Client: The target is a MoaD/ThiS family protein from a Clostridia bacterium: MRIKLHLSGPIKTGPYSDQYSAGAGELEIRDRTTPREVLGILDIPPENIIALINGKPVNLDQELSNGDRVVLMLPQSGGEGKTGKL

The starting antibody Fv, numbered sequentially along each chain: VH: QVQLVQSGAEVKKPGASVKVSCKASGYTLTKDPINWVRQAPGQGLEWMGWIIPKYDAKNYAQKVQGRVTMTADTSTSTAYMDLRSLRSDDTAVYYCARVGYDRDGGKLEFKEVWGQGTTVTVSS VL: DIVMTQTPLSLSVTPGQPASISCKSSQSVLYSNGINFLYWYLQKPGQPPQLLIYEASNRASGVPDRFSGSGSGTDFTLKISRVEAEDVGIYYCMQSREHPPTFGQGTKVEIK

Folding the sequences together gives this model.
């Protein structure tokens, strides 16, 4: 299936996820993939990530559908360092 | 240590297809992306897409969307780029490139490794 | 698409002299995490491209310290403090901030 993926907020991901940071990129993935699995594919830690499917907040384990517009966002700058261990 | 070895040069007619292979040695294809980049004669570089072999996850340039299929066979450590409905402006050198982290001297280092290139000539 | 514009398109440099290449993007390549997704490549004659600089200013492994990258947002510079014969080739900047990743048109560097 194909989804439109958009990353928002101060996500540090390395080189292969950065093209989704400015706008919607298309990602071709297996059917029934979840936002948590997309984060794993892109090597993004799931802590504090908010997932939106077609503008609606969802659990990270909600299955995606073909053509979904997916936003994965980290709303807090520097918040990672406050909690200590992951 | 890590090397990408590509298939040989190809000559094609307009409307045909080409499948370029990119074999990794020194490691198994895993979660690191394999990018495909082409270069027309005397011209700059153009990104075509990437595949993450472990997840069969793909991202294509809009310009080639619908004409390209990127695949990988992890059992043979080989990535493939299949370009269909060839046109004369598809004449280029096609490169595969791996982006990832390698261990060098006991340190994890960011590295980018390129194949030698595959010349595809499309002539009417 | 983000357009990457390099100047000059060609450079002829006396050995041992400095060289400077400009790369300008049509939109900012700075992400909200403070990283500029800007990369410099060298393509030597008859070879594939090789990464010189990642994230605007970091030298890739094995790249001599005579290469340095600087800039932020839309304006970037690659400097070679003392050009050597092995530095001959075509230099490309590339952005990966926005889909699709795009390259500059290239700067040919020659020794003369």
């Amino acid at each position: 299936m194909r989804i439109k993926l958009h990353l928002s907020g101060p996500i540090k991901t390395g080189p292969y996820s950065d093209q989704y940071s400015a706008g919607a990129g298309e990602l071709e993935i297996r059917d029934r993939t979840t936002p948590r699995e997309v984060l794993g594919i892109l090597d993004i830690p799931p802590e504090n990530i908010i997932a939106l499917i077609n503008g609606k907040p969802v659990n990270l384990d909600q299955e995606l559908s073909n053509g979904d517009r997916v936003v994965l966002m980290l709303p807090q700058s520097g918040g990672e360092g406050k909690t200590g261990k992951l | 240590q890590v090397q990408l070895v590509q298939s040989g040069a190809e000559v094609k007619k307009p409307g045909a297809s080409v499948k370029v292979s990119c074999k990794a040695s020194g490691y198994t294809l895993t979660k690191d992306p394999i990018n495909w980049v082409r270069q027309a004669p005397g011209q700059g570089l153009e990104w075509m897409g990437w595949i993450i072999p472990k997840y069969d996850a793909k991202n294509y340039a809009q310009k080639v969307q619908g004409r390209v299929t990127m695949t990988a066979d992890t059992s043979t450590s080989t990535a493939y780029m299949d370009l269909r409905s060839l046109r004369s402006d598809d004449t280029a050198v096609y490169y595969c490139a791996r982006v990832g982290y390698d261990r060098d001297g006991g340190k994890l280092e960011f590295k980018e490794v390129w194949g030698q290139g595959t010349t595809v000539t499309v002539s009417s | 698409d983000i357009v990457m514009t390099q100047t000059p398109l060609s450079l002829s440099v006396t050995p041992g002299q400095p060289a400077s290449i400009s790369c300008k993007s049509s939109q900012s390549v700075l992400y909200s995490n403070g990283i500029n997704f800007l990369y410099w490549y060298l393509q030597k004659p008859g070879q594939p491209p090789q990464l010189l600089i990642y994230e605007a200013s970091n030298r890739a492994s094995g790249v001599p310290d005579r290469f340095s990258g600087s800039g932020s947002g839309t304006d970037f510079t690659l400097k070679i403090s003392r050009v050597e014969a092995e530095d001959v080739g075509i230099y490309y900047c590339m952005q990966s901030r926005e889909h699709p990743p795009t390259f500059g048109q290239g700067t040919k560097v020659e020794i003369k």

Consultant: All structures and effects here are computed predictions, with no binding measurements behind them.

Client: Heavy Lys58 pairs backbones and forms a salt bridge with target Glu28. Could K58E weaken the interaction?

Consultant: Yes, it likely weakens it greatly. No reliable binding pose emerges, probably because two negative charges now face each other.

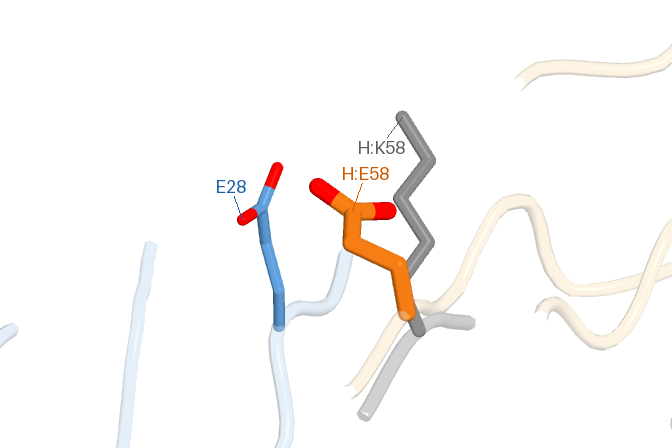
Heavy K58E overlaid on the earlier pose near Glu28, with the old side chain gray, the new orange and target residues blue. Here and below, any dashes link polar atoms that lie close in one sampled model; the text counts only contacts that most of the models share.

Client: What consequence does heavy D56Q with light S96D have? Asp56 grazes target Glu28 and Arg30; Ser96 hydrogen-bonds to target Asp18 and the Gln19 backbone.

Consultant: Predicted binding becomes much weaker, with no dependable pose. An acid beside Asp18 may be repelled, though D56Q could contribute.

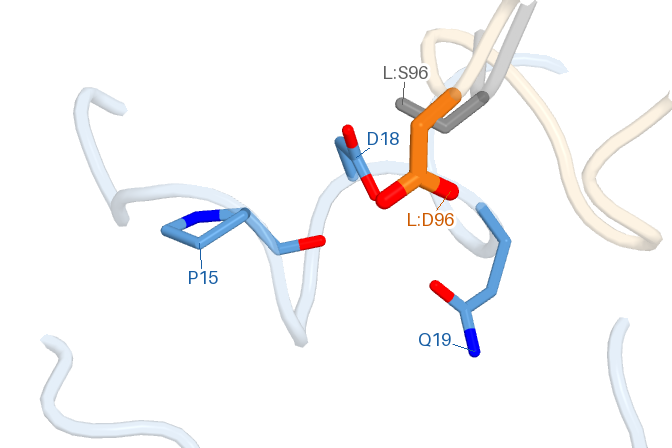
Light S96D overlaid on the earlier pose near target Asp18 and Gln19.

Client: Heavy I52V with light S96E? Ile52 brushes target Ile41, and Ser96 has those same bonds.

Consultant: Negative, strongly, in the prediction. Again the pose is uncertain. Both mutants with an acid at light 96 suggest a charge clash with Asp18, though neither isolates it.

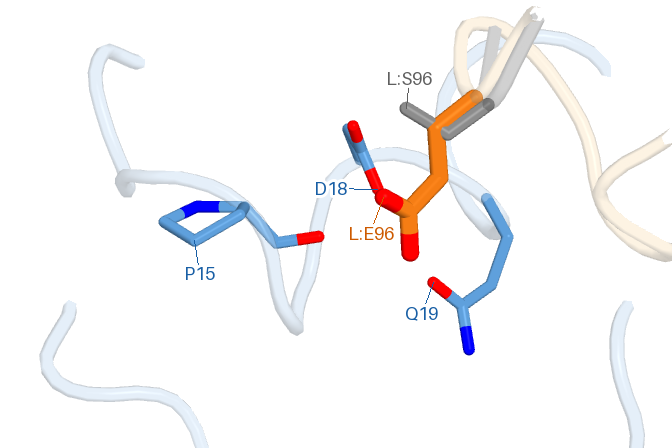
Light S96E overlaid on the earlier pose near target Asp18 and Gln19.

Client: Heavy Phe110 rests on target Pro15, and light Ser32 hydrogen-bonds to the target's Gly9 backbone. Heavy F110E with light S32P: gain, loss, or wash?

Consultant: A large predicted loss, without a trustworthy pose. Glutamate suits a nonpolar contact poorly, and proline cannot donate a hydrogen bond; either could be responsible.

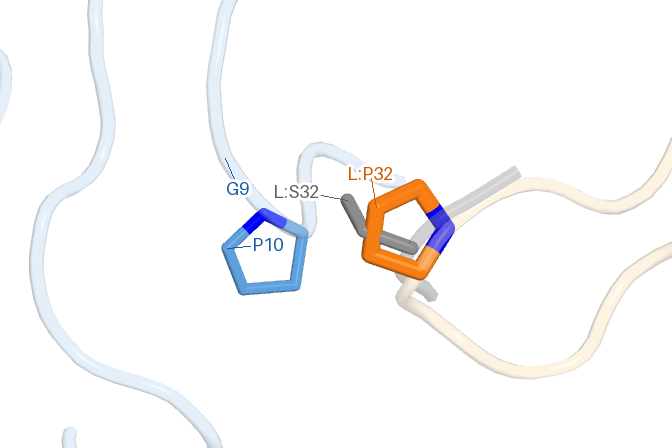
Light S32P overlaid on the earlier pose near target Gly9 and Pro10.

Client: Heavy Asp32 and Asn35 make no lasting target contact. Could D32Q/N35R weaken the interaction?

Consultant: Unlikely; it should strengthen it, so this becomes the working design. Gln32 meets target Tyr16, and Arg35 forms a salt bridge with target Asp18. The pose shifts, and heavy Asn59 loses its bonds to target Gln19 and Tyr20. Charge pairing plausibly helps, but the mutations come together.

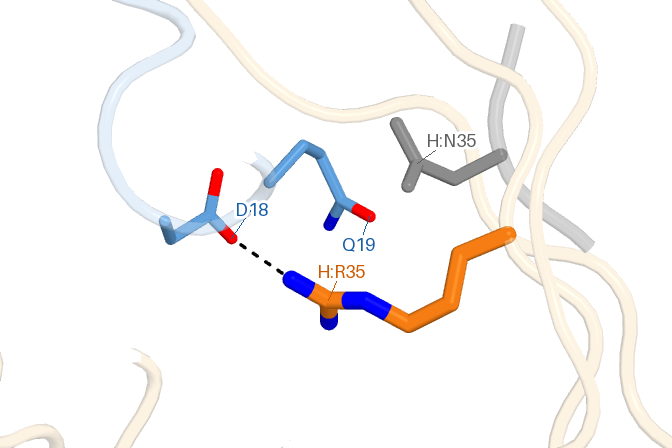
Heavy N35R with target Asp18 and Gln19.

Client: Back to heavy Phe110, against target Pro15. What does F110V do to binding?

Consultant: Predicted binding becomes stronger, and the mutation is carried forward. Val110 touches both Pro15 and Tyr16. Heavy Tyr101 also gains contact with Tyr16, while heavy Gln32 loses it. A smaller nonpolar side chain may let this target loop settle closer.

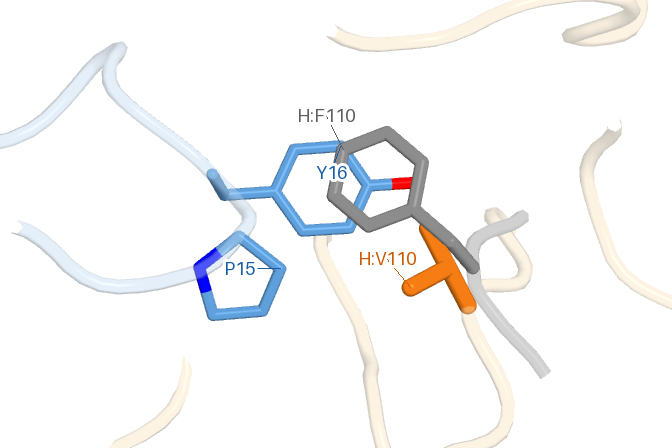
Heavy F110V with target Pro15 and Tyr16.

Client: Heavy Asn59 hydrogen-bonds to the target's Glu26 backbone, Ala97 has no steady contact, and Tyr101 touches target Pro15 and Tyr16 and bonds to Asp43. Heavy N59S/A97V/Y101R?

Consultant: Neutral, as modelled, so the working design stands. Ser59 keeps the backbone bond, Val97 stays off the target, and Arg101 retains only Pro15. Small effects may cancel.

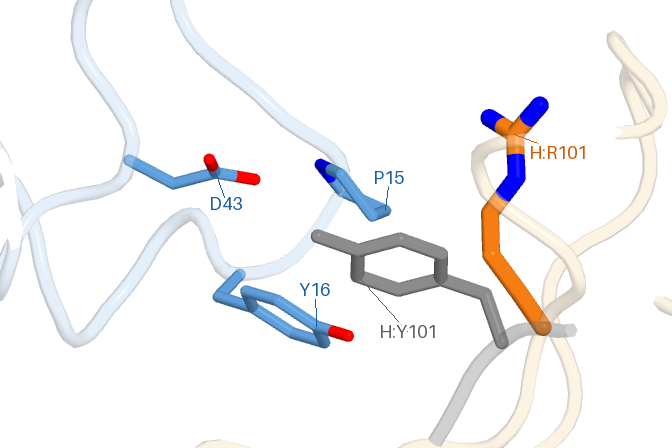
Heavy Y101R with target Pro15, Tyr16 and Asp43.

Client: Quick check on heavy I52V/N59S/Y101R, where Ile52 now lies against target Gln19 and Ile41: gain, loss, or wash?

Consultant: A predicted gain, and all three join the working design. Val52 only skims Ile41, which heavy Trp50 now reaches. Ser59 keeps its bond, and Arg101 covers Pro15 and Tyr16 while bonding to the target's Gly14 backbone. Heavy Lys58 loses its salt bridge, so that looks dispensable. Valine may make room for Trp50, but this mutant also omits A97V, leaving the credit uncertain.

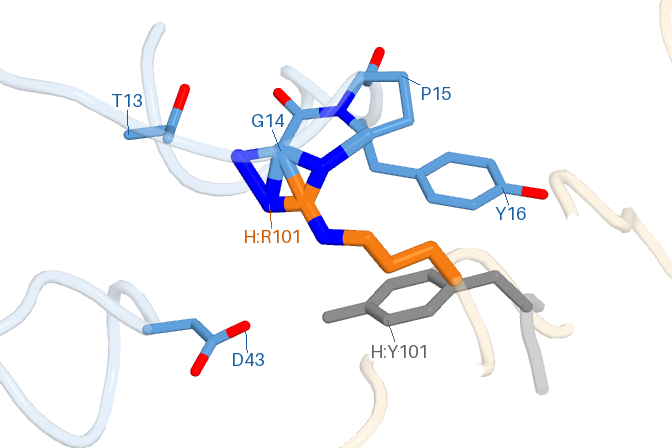
Heavy Y101R with target Gly14, Pro15, Tyr16 and Asp43.

Client: Heavy Ala57 touches target Ile41, heavy Leu108 has no steady contact, and light Pro101 grazes target Asp18 and Ser21. Could heavy A57M/L108F with light P101W weaken the interaction?

Consultant: Yes, it likely weakens it greatly. Met57 reaches target Ile29, Ile41 and Leu42, Trp101 meets Asp18, and Phe108 stays clear. But the pose shifts, and heavy Trp50 loses target Gln19 and Ile41. Added bulk may displace better contacts.

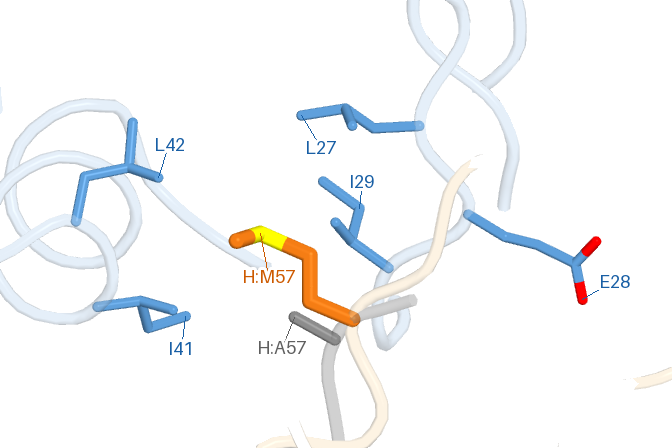
Heavy A57M with target Ile29, Ile41 and Leu42.

Client: What follows from heavy S59Y with light N33Y? Ser59 bonds to the target's Glu26 backbone; Asn33 touches target Pro10 and bonds to the Ile11 backbone.

Consultant: Predicted binding becomes weaker. Tyr59 spreads over target Ala22 and Gly25 through Leu27, bonding to the Ala22 backbone instead. Tyr33 keeps Pro10 but loses the Ile11 bond. Broader contact apparently fails to replace the original hydrogen bonds.

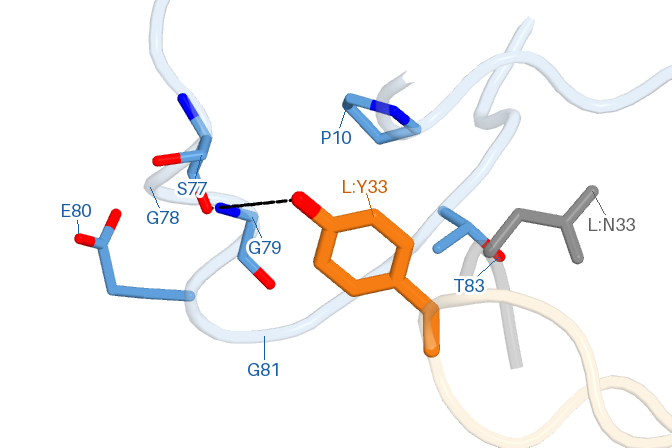
Light N33Y with target Pro10 and the stretch from Ser77 to Gly81.

Client: Heavy Trp50 contacts target Asp18, Gln19, Ala22, Leu27 and Ile41. W50N?

Consultant: Negative, by prediction. Asn50 makes no lasting contact, presumably being too small and polar to span the surface the ring covers.

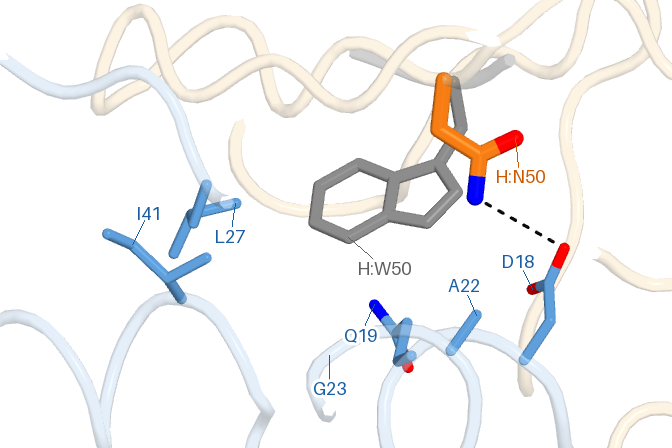
Heavy W50N with target Asp18, Gln19, Ala22, Leu27 and Ile41.

Client: Heavy Pro33 rests on target Gln19, Ala57 on Ile41, and Lys111 has no steady contact. Heavy P33I/A57V/K111R: gain, loss, or wash?

Consultant: A large predicted loss. Ile33 keeps Gln19, Val57 adds target Ile29, and Arg111 remains uninvolved. Heavy Trp50 again loses Gln19 and Ile41, and heavy Tyr55 loses target Gly40. Crowding at 57 would fit both mutants that enlarge it, though neither tests it alone.

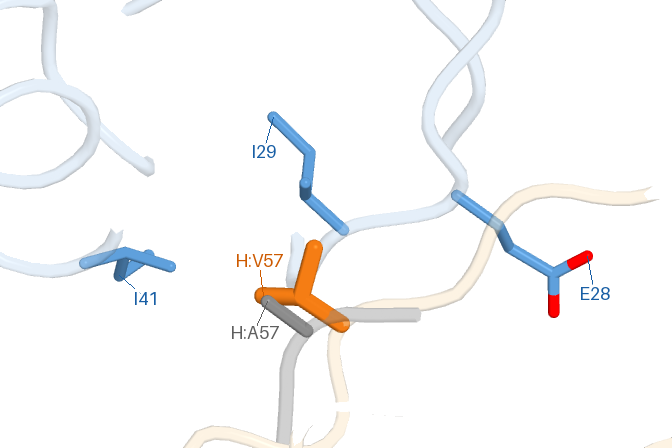
Heavy A57V with target Ile29 and Ile41.

Client: Heavy Glu112 lies against target Tyr16, and light Glu98 brushes target Ser21. Could heavy E112W with light E98F weaken the interaction?

Consultant: Yes, it likely does. Trp112 loses Tyr16 and only grazes target Pro15, while Phe98 still just brushes Ser21. Neither ring seems to find a snug site, despite new contacts elsewhere.

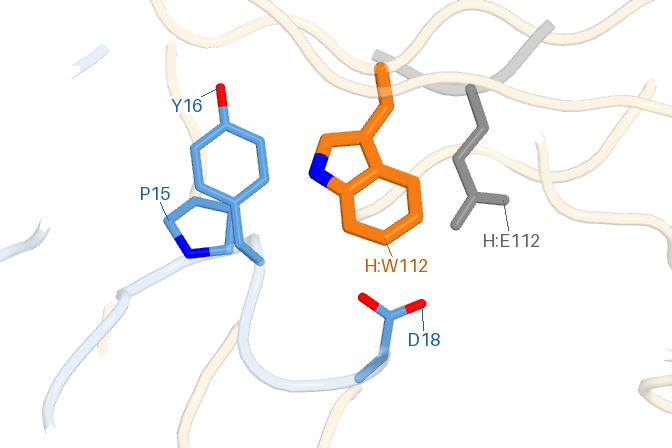
Heavy E112W with target Pro15 and Tyr16.

Client: Heavy Val52 skims target Ile41, light Asn33 holds Pro10 and the Ile11 backbone, and light His99 touches target Gly25. What consequence does heavy V52I with light N33I/H99I have?

Consultant: Predicted binding becomes weaker. Ile52 regains Gln19 and Ile41, while heavy Trp50 loses Ile41. Ile99 adds target Ser21 and Ala22, but Ile33 drops the backbone bond. That missing bond and competition with Trp50 are both plausible causes.

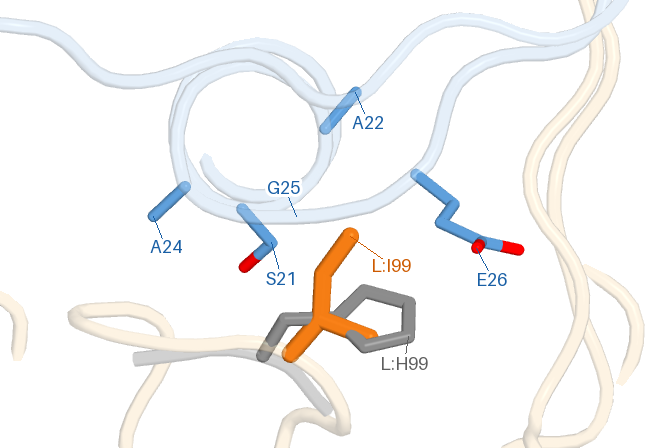
Light H99I with target Ser21, Ala22 and Gly25.

Client: Heavy Pro33 touches target Gln19, heavy Asp56 grazes Glu28 through Arg30, and light Tyr54 rests on target Pro15. Heavy P33R/D56Q with light Y54F?

Consultant: Negative, in the model. Arg33 makes only glancing contacts, with no salt bridge to target Asp18. Gln56 stays peripheral, and Phe54 keeps Pro15. Heavy Trp50 loses Gln19 and heavy Glu112 loses Tyr16, so the long arginine may disturb the fit.

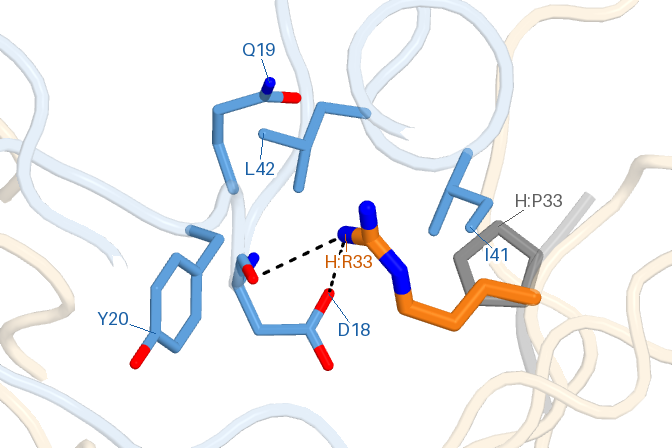
Heavy P33R with target Asp18, Gln19, Ile41 and Leu42.

Client: Heavy Arg35 pairs with target Asp18, and light Glu55 skirts target Gly14 through Tyr16. Heavy R35N with light E55F: gain, loss, or wash?

Consultant: A predicted loss. Neither new residue holds the target, and heavy Val99 and Glu112 both lose Tyr16. This supports a role for the salt bridge, though E55F may share the blame.

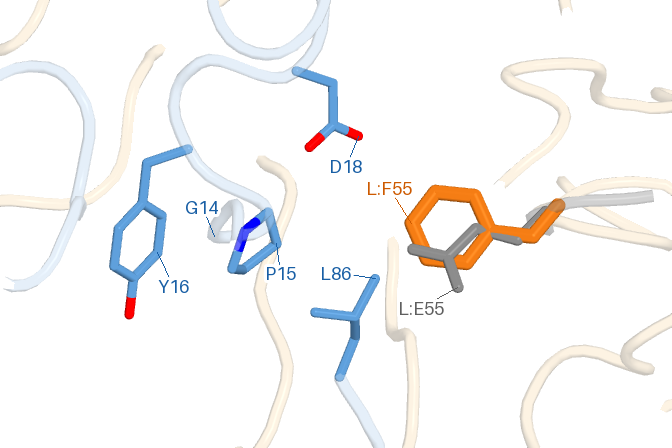
Light E55F with target Gly14, Pro15 and Tyr16.

Client: Heavy Tyr55 lies against target Gly40 and Ile41, and its backbone bonds to Arg30. Could Y55W weaken the interaction?

Consultant: Unlikely; it should stay similar, and the working design keeps tyrosine. Trp55 covers the same two residues without the Arg30 bond, suggesting that either ring serves.

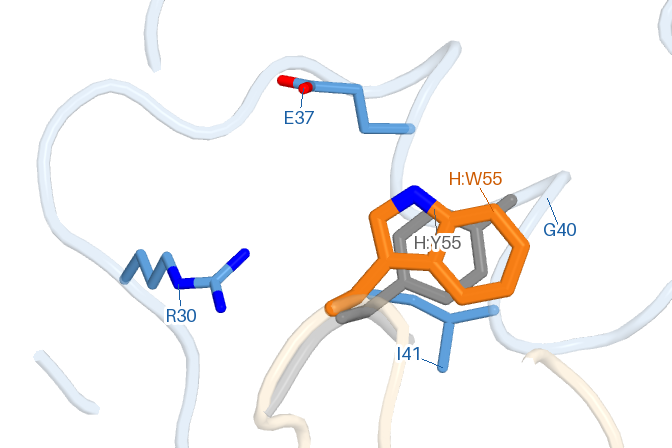
Heavy Y55W with target Arg30, Gly40 and Ile41.

Client: Which design comes out best?

Consultant: The working design, with heavy D32Q/N35R/I52V/N59S/Y101R/F110V, is predicted to bind far better than the start, with a confidently modelled interface: VH: QVQLVQSGAEVKKPGASVKVSCKASGYTLTKQPIRWVRQAPGQGLEWMGWIVPKYDAKSYAQKVQGRVTMTADTSTSTAYMDLRSLRSDDTAVYYCARVGRDRDGGKLEVKEVWGQGTTVTVSS VL: DIVMTQTPLSLSVTPGQPASISCKSSQSVLYSNGINFLYWYLQKPGQPPQLLIYEASNRASGVPDRFSGSGSGTDFTLKISRVEAEDVGIYYCMQSREHPPTFGQGTKVEIK

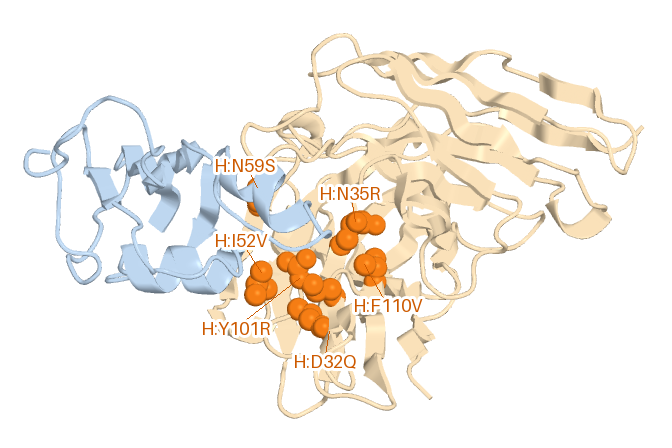
The final complex, with the target pale blue, the binder pale orange and the changed side chains as orange spheres.

Client: What does this target want from a binder?

Consultant: The predictions favor a broad aromatic at heavy 50 spanning the target's Gln19, Leu27 and Ile41, with another at heavy 55. Target Pro15 and Tyr16 suit a compact valine at heavy 110, alongside heavy Arg101 and Glu112. These preferences are clearest at heavy 50, 55 and 110, each changed alone.

Mostly from combined mutations, they also favor arginine at heavy 35 facing target Asp18, small residues at heavy 33, 52 and 57, and small polar ones at heavy 59 and light 32 and 33 for bonding to the target's backbone. Avoid acids at heavy 58 or light 96, near target Glu28 and Asp18, and extra bulk that pushes heavy Trp50 off its contacts.